A tryptophan, set on a helix among lysine, arginine and glutamate side chains, lay at the centre of this site. The target was a transposase IS116/IS110/IS902 C-terminal domain-containing protein from Actinomycetes, possibly a single domain of it, and the binder was a nanobody.

Target sequence: MRGHPGNRAIQELPGVGPTLGAVFVAEIGDVHRFTDPSHLCSWAGLTPKHRESDTVVRRGHITKQGSKLVRWAAVEAIQRQPAGTKISVDRKRIEARRGRNIAKVAAARKLLTLVYYGLRDGQIRALAHHKAAA

Starting nanobody: EVQLVESGGGLVQPGGSLTLSCAASGFTISDDILAWYRQAPGKKRELVAGIDDEGRKVNMDSVKGRFTISRDNAKNSVYLQMNSLRAEDTAVYYCAAFDLGPDFRDYWGQGTLVTVSS

Modelled complex:
């Protein structure tokens, strides 16, 4: 039985179904090896450019721990978001001001942050009963 | 002059098979994530299968067990083996390559039509 509460939690994210959820679980592994969501995003290559000390390690070659699939899965998940979600609304706003690729990276970072909490906590509080009230 | 060129599409009967090919020119695919997408008329483009630079694969549930993505870095090419084809697999199939650099650049082919019809 695959009673992985984190896997179930992240599949509640719009755009994350069983296939992308399996990618996140398999490639991320034990999420506790990352101190915070920013560390996970950096490992996946979803970092702001002005923060890198060695772009070769983080850019041309995703680490042998397979962070390329996580980066790609995060971008794919945001492209499958329904209109009207907070991620989709924020992405369109950023795209209008900063361009398509910057908006994709920003949205992918937000999604992967939620994936981090889902895997860590077995639930995603930002998705719970409060998003529709805003 | 960066290009991805798909080939191998066509008309096939249900239950049949096709192999799609995608040749890259103007860049080397060795470090890229490669993927096949499809878009049926009136529908959103959807991921079909992906493969990373180390050969790890992902398939969407609807094609799992029937479609297999592969890459040949020496030929600078990516392939999609499609088996047990169904009418709902009818779509334009696109090859894509994703440069995972800081700007997250993607490259797309023009598409190849696959029609599954009796």
């Amino acid at each position: 039985m695959r009673g992985h509460p984190g896997n179930r939690a992240i599949q509640e994210l719009p755009g994350v179904g069983p296939t992308l959820g399996a990618v996140f679980v398999a490639e991320i592994g034990d999420v506790h090896r990352f101190t915070d969501p920013s560390h996970l995003c950096s490992w996946a290559g979803l970092t702001p450019k002005h923060r890198e000390s060695d772009t070769v390690v983080r850019r041309g070659h995703i680490t042998k721990q397979g962070s390329k699939l996580v980066r790609w899965a995060a971008v794919e998940a945001i492209q499958r978001q329904p209109a009207g979600t907070k991620i989709s609304v924020d992405r369109k706003r950023i795209e209008a001001r900063r361009g398509r690729n910057i908006a994709k990276v920003a949205a992918a970072r937000k999604l992967l942050t939620l994936v981090y909490y889902g895997l860590r906590d077995g639930q995603i509080r930002a998705l719970a009963h409060h998003k529709a009230a805003a | 002059e960066v290009q991805l060129v798909e080939s191998g599409g066509g008309l096939v009967q249900p239950g049949g098979s096709l192999t799609l090919s995608c040749a890259a020119s103007g860049f080397t695919i060795s470090d890229d994530i490669l993927a096949w997408y499809r878009q049926a008329p009136g529908k959103k483009r959807e991921l079909v299968a992906g493969i990373d630079d180390e050969g790890r694969k992902v398939n969407m549930d609807s094609v799992k067990g029937r479609f297999t993505i592969s890459r040949d870095n020496a030929k600078n090419s990516v392939y999609l083996q499609m088996n047990s084809l169904r009418a709902e697999d009818t779509a334009v199939y696109y090859c894509a390559a994703f440069d995972l650099g800081p700007d997250f650049r993607d490259y797309w082919g023009q598409g190849t039509l696959v029609t599954v019809s009796s």

All structures and changes in binding were computed, and none was checked by experiment. Numbering runs sequentially along each chain and follows no antibody scheme.

## Mutant 1: G101E

G101E added an acidic side chain to CDR3, where glycine had only grazed target R71. Predicted affinity held about level, and the starting design remained the running best. The glutamate formed a salt bridge with R71, but an exposed ion pair may barely repay the cost of shedding water.

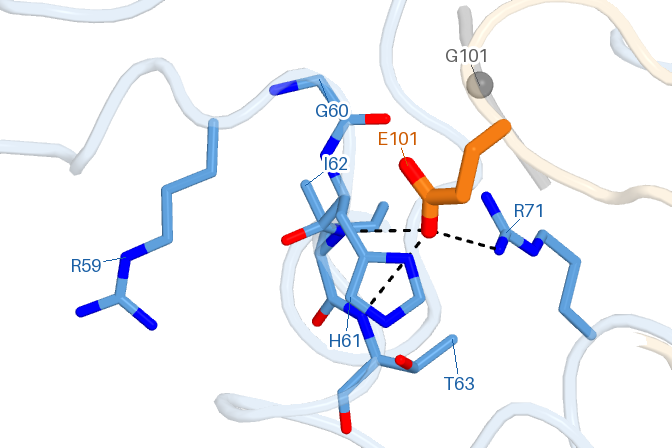
G101E beside target H61 and R71, with the old residue gray, the new side chain orange and target residues blue. These views use one predicted model apiece and draw its polar contacts as dashes; the text counts only contacts that most of the models share.

## Mutant 2: D31Q, I33Q, E54Y

In CDR1, the backbone of D31 had hydrogen-bonded to target K68, and I33 had rested against target K68 and W72. E54 in CDR2 had no stable partner. The predicted loss was large, and the mutant was dropped. It could not be placed reliably on the target. A polar amide at position 33 was a plausible cause, though the three mutations were not separated.

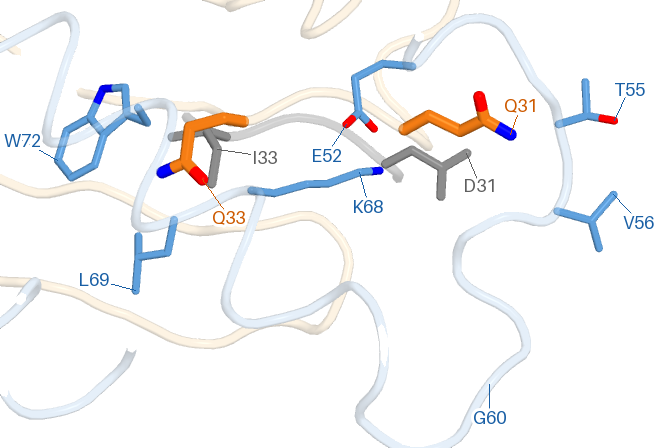
I33Q and D31Q with target K68, L69 and W72.

## Mutant 3: D31E, L100F, G101K

Alongside D31, this mutant altered two CDR3 residues: L100, which lay against target K68 and R71, and G101, which brushed R71. The set was predicted to be tolerated but no better, and was not kept. E31 retained the backbone bond to K68, which needs no particular side chain. F100 met target R71 and W72, K101 found no lasting partner, and binder F104 lost R71, so the changes may have cancelled out.

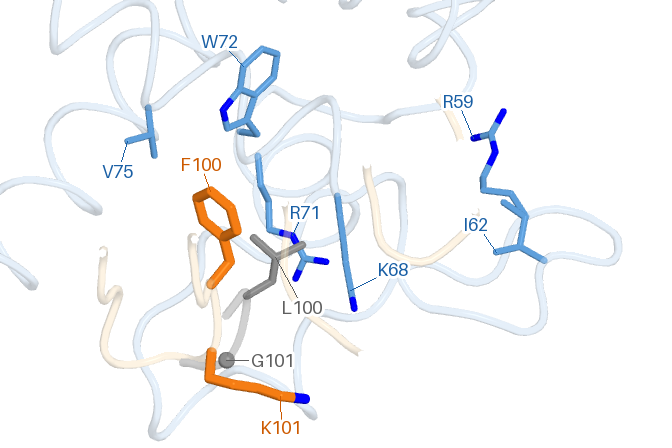
L100F and G101K near target K68, R71, W72 and V75.

## Mutant 4: D52S

D52 in CDR2 had pressed against target L69. With serine there, predicted affinity rose, and this became the running best. S52 only skimmed L69, and a salt bridge from binder D103 to target K49 disappeared, so added contacts did not explain the gain. More likely it came from removing a charge that sat poorly against a hydrophobic leucine.

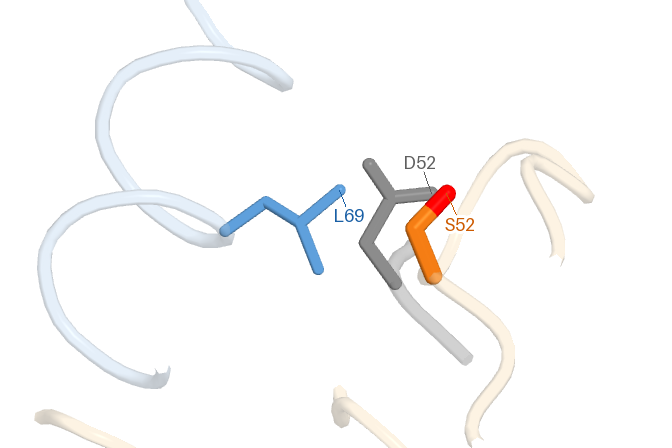
D52S next to target L69.

## Mutant 5: I33V, N59Y, F104Y

In the running best, I33 touched target W72, the backbone of N59 in CDR2 bonded to target T19, and F104 in CDR3 lay across target R71, V75, K104 and V105. By the model, the mutant was more likely to bind, and all three mutations were carried forward. V33 reached target K68, L69 and W72, while Y59 scarcely met T19. Y104 contacted target V75, N101 and K104, and its backbone bond to N101 replaced one from binder D103. A closer fit at 33 or 104 may have helped, but neither was isolated.

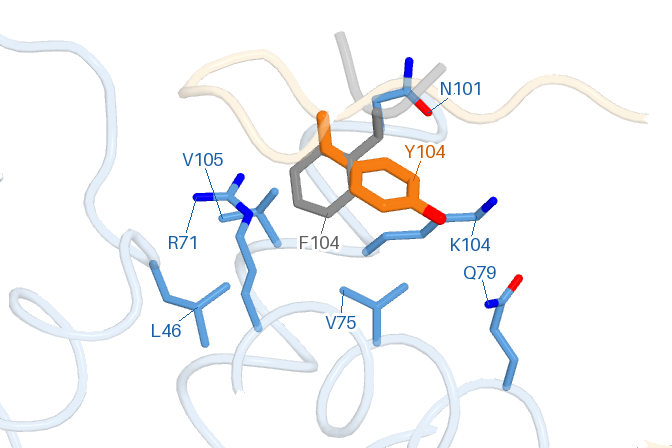
F104Y among target V75, N101, K104 and V105.

## Mutant 6: V33W, D53N, F98W

V33 and the CDR3 residue F98 both leaned on target W72, while D53 in CDR2 formed a salt bridge with target K68. Replacing them was predicted to be severely damaging, and the running best stood. No trustworthy complex emerged. Two new tryptophans may have crowded W72, although removal of the charge could also have contributed.

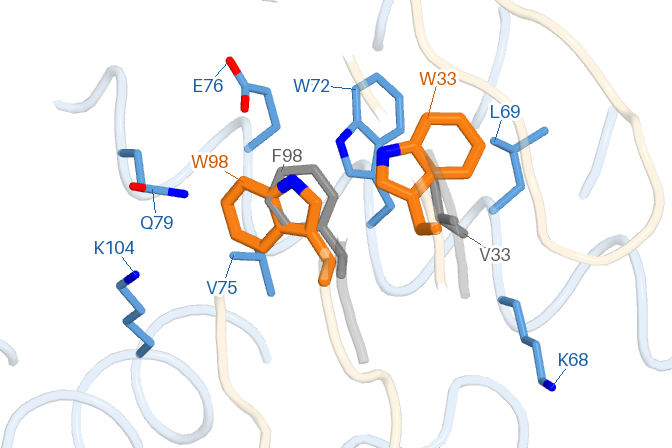
V33W and F98W around target L69, W72 and V75.

## Mutant 7: D31Y, F98D, G101A

The backbones of D31 and G101 had bonded to target K68 and R71, respectively, and F98 had adjoined target W72. Predicted affinity fell sharply, and the mutations were discarded. The nanobody shifted. Y31 kept its backbone bond and reached target H61, D98 paired with R71 while still touching W72, and A101 had no steady contact. Binder L100 lost K68 and W72, and Y104 lost target V75. The new salt bridge apparently could not replace this packing.

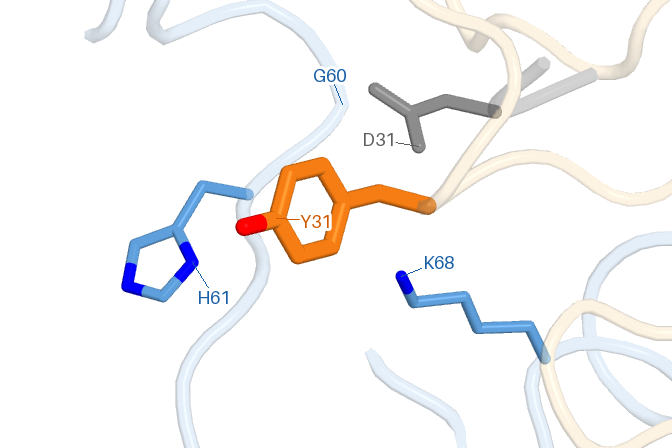
D31Y beside target G60, H61 and K68.

## Mutant 8: F98H, L100F, Y104F

All three mutations fell in CDR3. F98 had touched target W72, L100 had spanned target K68, R71 and W72, and Y104 had met target V75, N101 and K104. The result was a predicted gain and a new running best. H98 stayed against W72 and hydrogen-bonded to it, F100 covered R71, W72 and V75, and F104 settled on target N101, K104 and V105. Binder D99 also gained a salt bridge with R71. Histidine may have suited W72 by combining a ring with a polar atom, but the credit belonged to the combination.

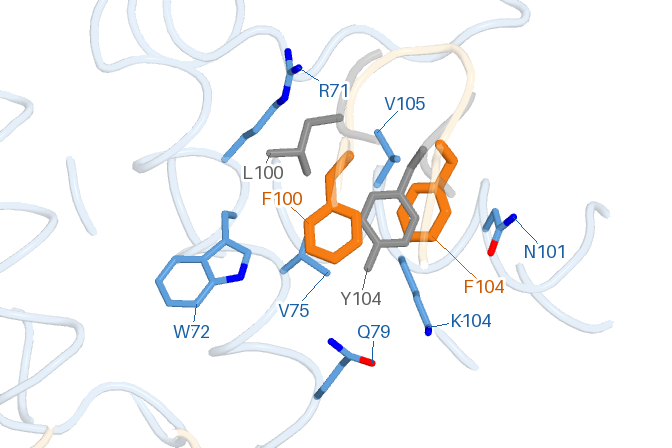
Y104F and L100F with target R71, W72, V75 and K104.

## Mutant 9: A35M, D103V, F104E

A35 in CDR1 had just reached target W72, D103 had paired with target K49, and F104 had covered target N101, K104 and V105. The model rated this mutant far less likely to bind, so it was set aside. M35 contacted W72, V103 grazed N101, and E104 formed a salt bridge with K104. However, the nanobody moved, separating its V33 and V58 from W72 and its D99 from target R71. Crowding by methionine or loss of the aromatic ring could have been responsible.

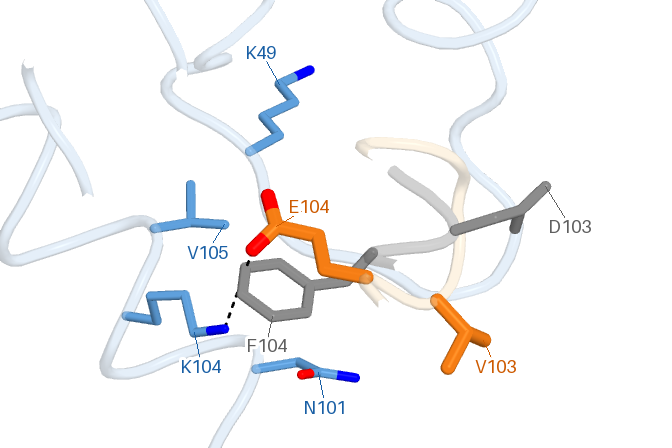
F104E and D103V near target K49, N101, K104 and V105.

## Mutant 10: D106G

D106, late in CDR3, had formed a salt bridge with target K104. Glycine alone produced a large predicted loss and was not kept. It made no stable contact, and the bridge from binder D99 to target R71 also vanished. The aspartate probably anchored the loop, which a flexible glycine may have loosened further.

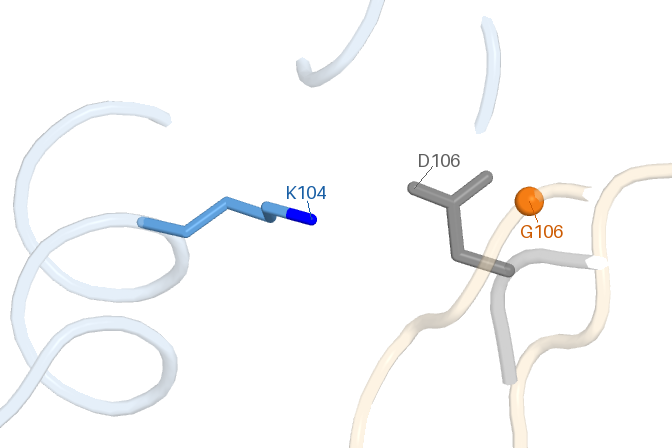
D106G opposite target K104.

## Mutant 11: V33K

V33 had nestled among target K68, L69 and W72. With lysine in its place, predicted affinity fell steeply, leaving the running best unchanged. No dependable binding geometry was found. A long, positive side chain was probably ill suited to a snug hydrophobic space beside another lysine, consistent with the losses in mutants carrying polar glutamine or bulky tryptophan here.

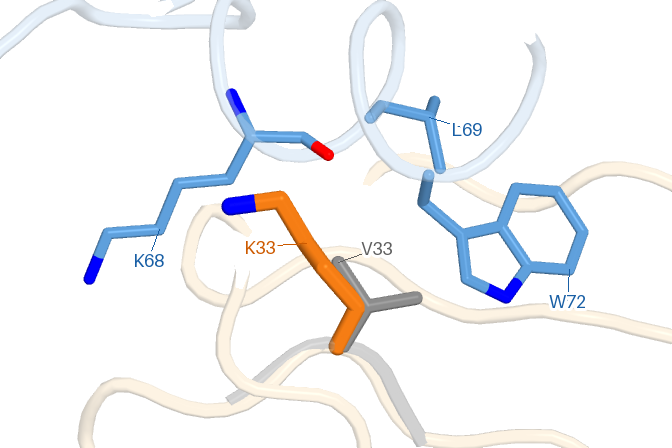
V33K laid onto the earlier design's pose, with target K68, L69 and W72.

## Mutant 12: F100D

The ring of F100 had lain over target R71, W72 and V75. Aspartate was predicted to be highly damaging and was rejected. D100 formed salt bridges with target K68 and R71, and binder V58 reached target T19, but position 100 left W72 and V75, and binder D99 lost its bridge to R71. Covering nonpolar surface seemed to matter more here than matching nearby charges.

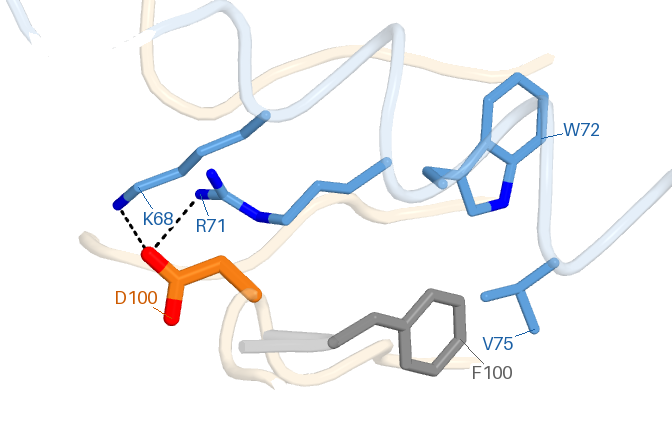
F100D among target K68, R71, W72 and V75.

## Mutant 13: D53Q, F100W, D103K

D53 and D103 had paired with target K68 and K49, respectively, while F100 covered target R71, W72 and V75. The model showed little change in the likelihood of binding, and the running best was retained. Both salt bridges went, though Q53 still touched K68. W100 kept the ring's contacts and reached target K104, which binder F104 released, and binder E54 bonded to the backbone of target G66. The two bridges were apparently dispensable, or else compensated.

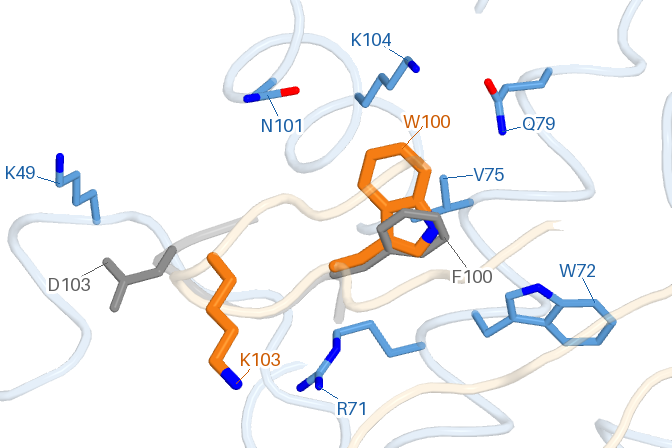
F100W and D103K with target K49, R71, W72 and K104.

## Mutant 14: V33I, Y59N, F100Y

V33 had contacted target K68, L69 and W72, Y59 had brushed target T19, and F100 had rested on target R71, W72 and V75. The combination was predicted to be advantageous and became the running best. Each new residue kept the same partners, so direct contacts offered little explanation. Elsewhere, binder E54 bonded to the backbone of target G66, binder V58 and M60 reached L69 and T19, respectively, and binder D53 lost its packing against K68. A subtle reseating of CDR2 may have helped.

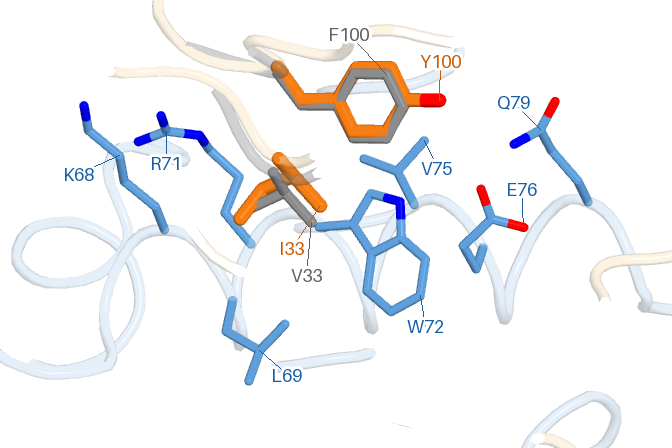
F100Y and V33I beside target K68, L69, R71, W72 and V75.

## Mutant 15: E54D, N59Y, F104L

E54 had touched target Q65 and bonded to target G66, N59 had grazed target T19, and F104 had lain on target N101, K104 and V105. A large predicted loss followed, and none of the mutations was kept. D54 retained Q65 but lost G66, Y59 remained peripheral, and L104 met target V75 and K104. Binder V58 came away from target L69 and W72, and binder M60 from T19. The shorter acid or the missing ring seemed the likelier cause, since earlier running bests had carried Y59.

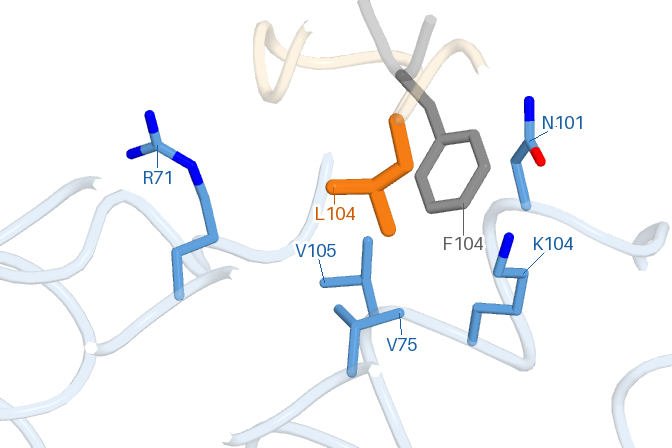
F104L near target V75, N101, K104 and V105.

## What the predictions favored

Mutant 14 was the best overall and, by the model, far more likely to bind than the start. Its net mutations were D52S, F98H and L100Y.

Final nanobody: EVQLVESGGGLVQPGGSLTLSCAASGFTISDDILAWYRQAPGKKRELVAGISDEGRKVNMDSVKGRFTISRDNAKNSVYLQMNSLRAEDTAVYYCAAHDYGPDFRDYWGQGTLVTVSS

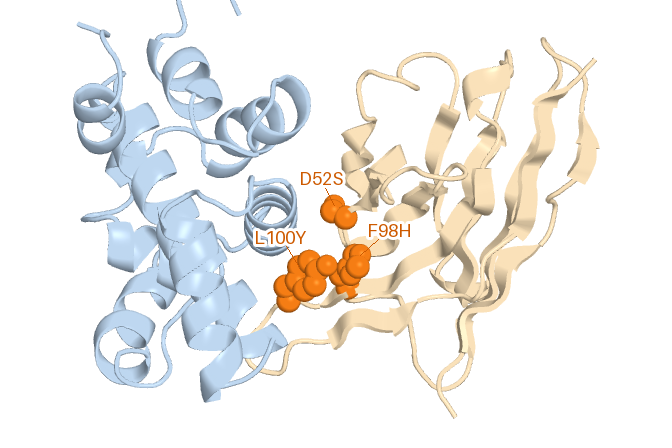
The final complex, with the target pale blue, the binder pale orange and side chains that differ from the start as orange spheres.

The predictions favored close packing around target W72. On the binder, that meant isoleucine or valine at 33, a modest ring such as histidine at 98, and an aromatic side chain at 100 lying across target R71, W72 and V75. They also favored a small neutral residue at 52 beside target L69, aspartate at 106 to pair with target K104 and, less certainly, phenylalanine or tyrosine at 104. Binder Y37, R56 and D61 supplied polar contacts to target E76, E27 and T19, respectively, but were never varied.

The clearest things to avoid were lysine at 33, aspartate at 100 and glycine at 106. Combined mutations also cast doubt on polar or bulky residues at 33, aspartate or tryptophan at 98, and removal of the ring at 104. Despite the site's many positive charges, new salt bridges were not predicted to make up for lost hydrophobic packing.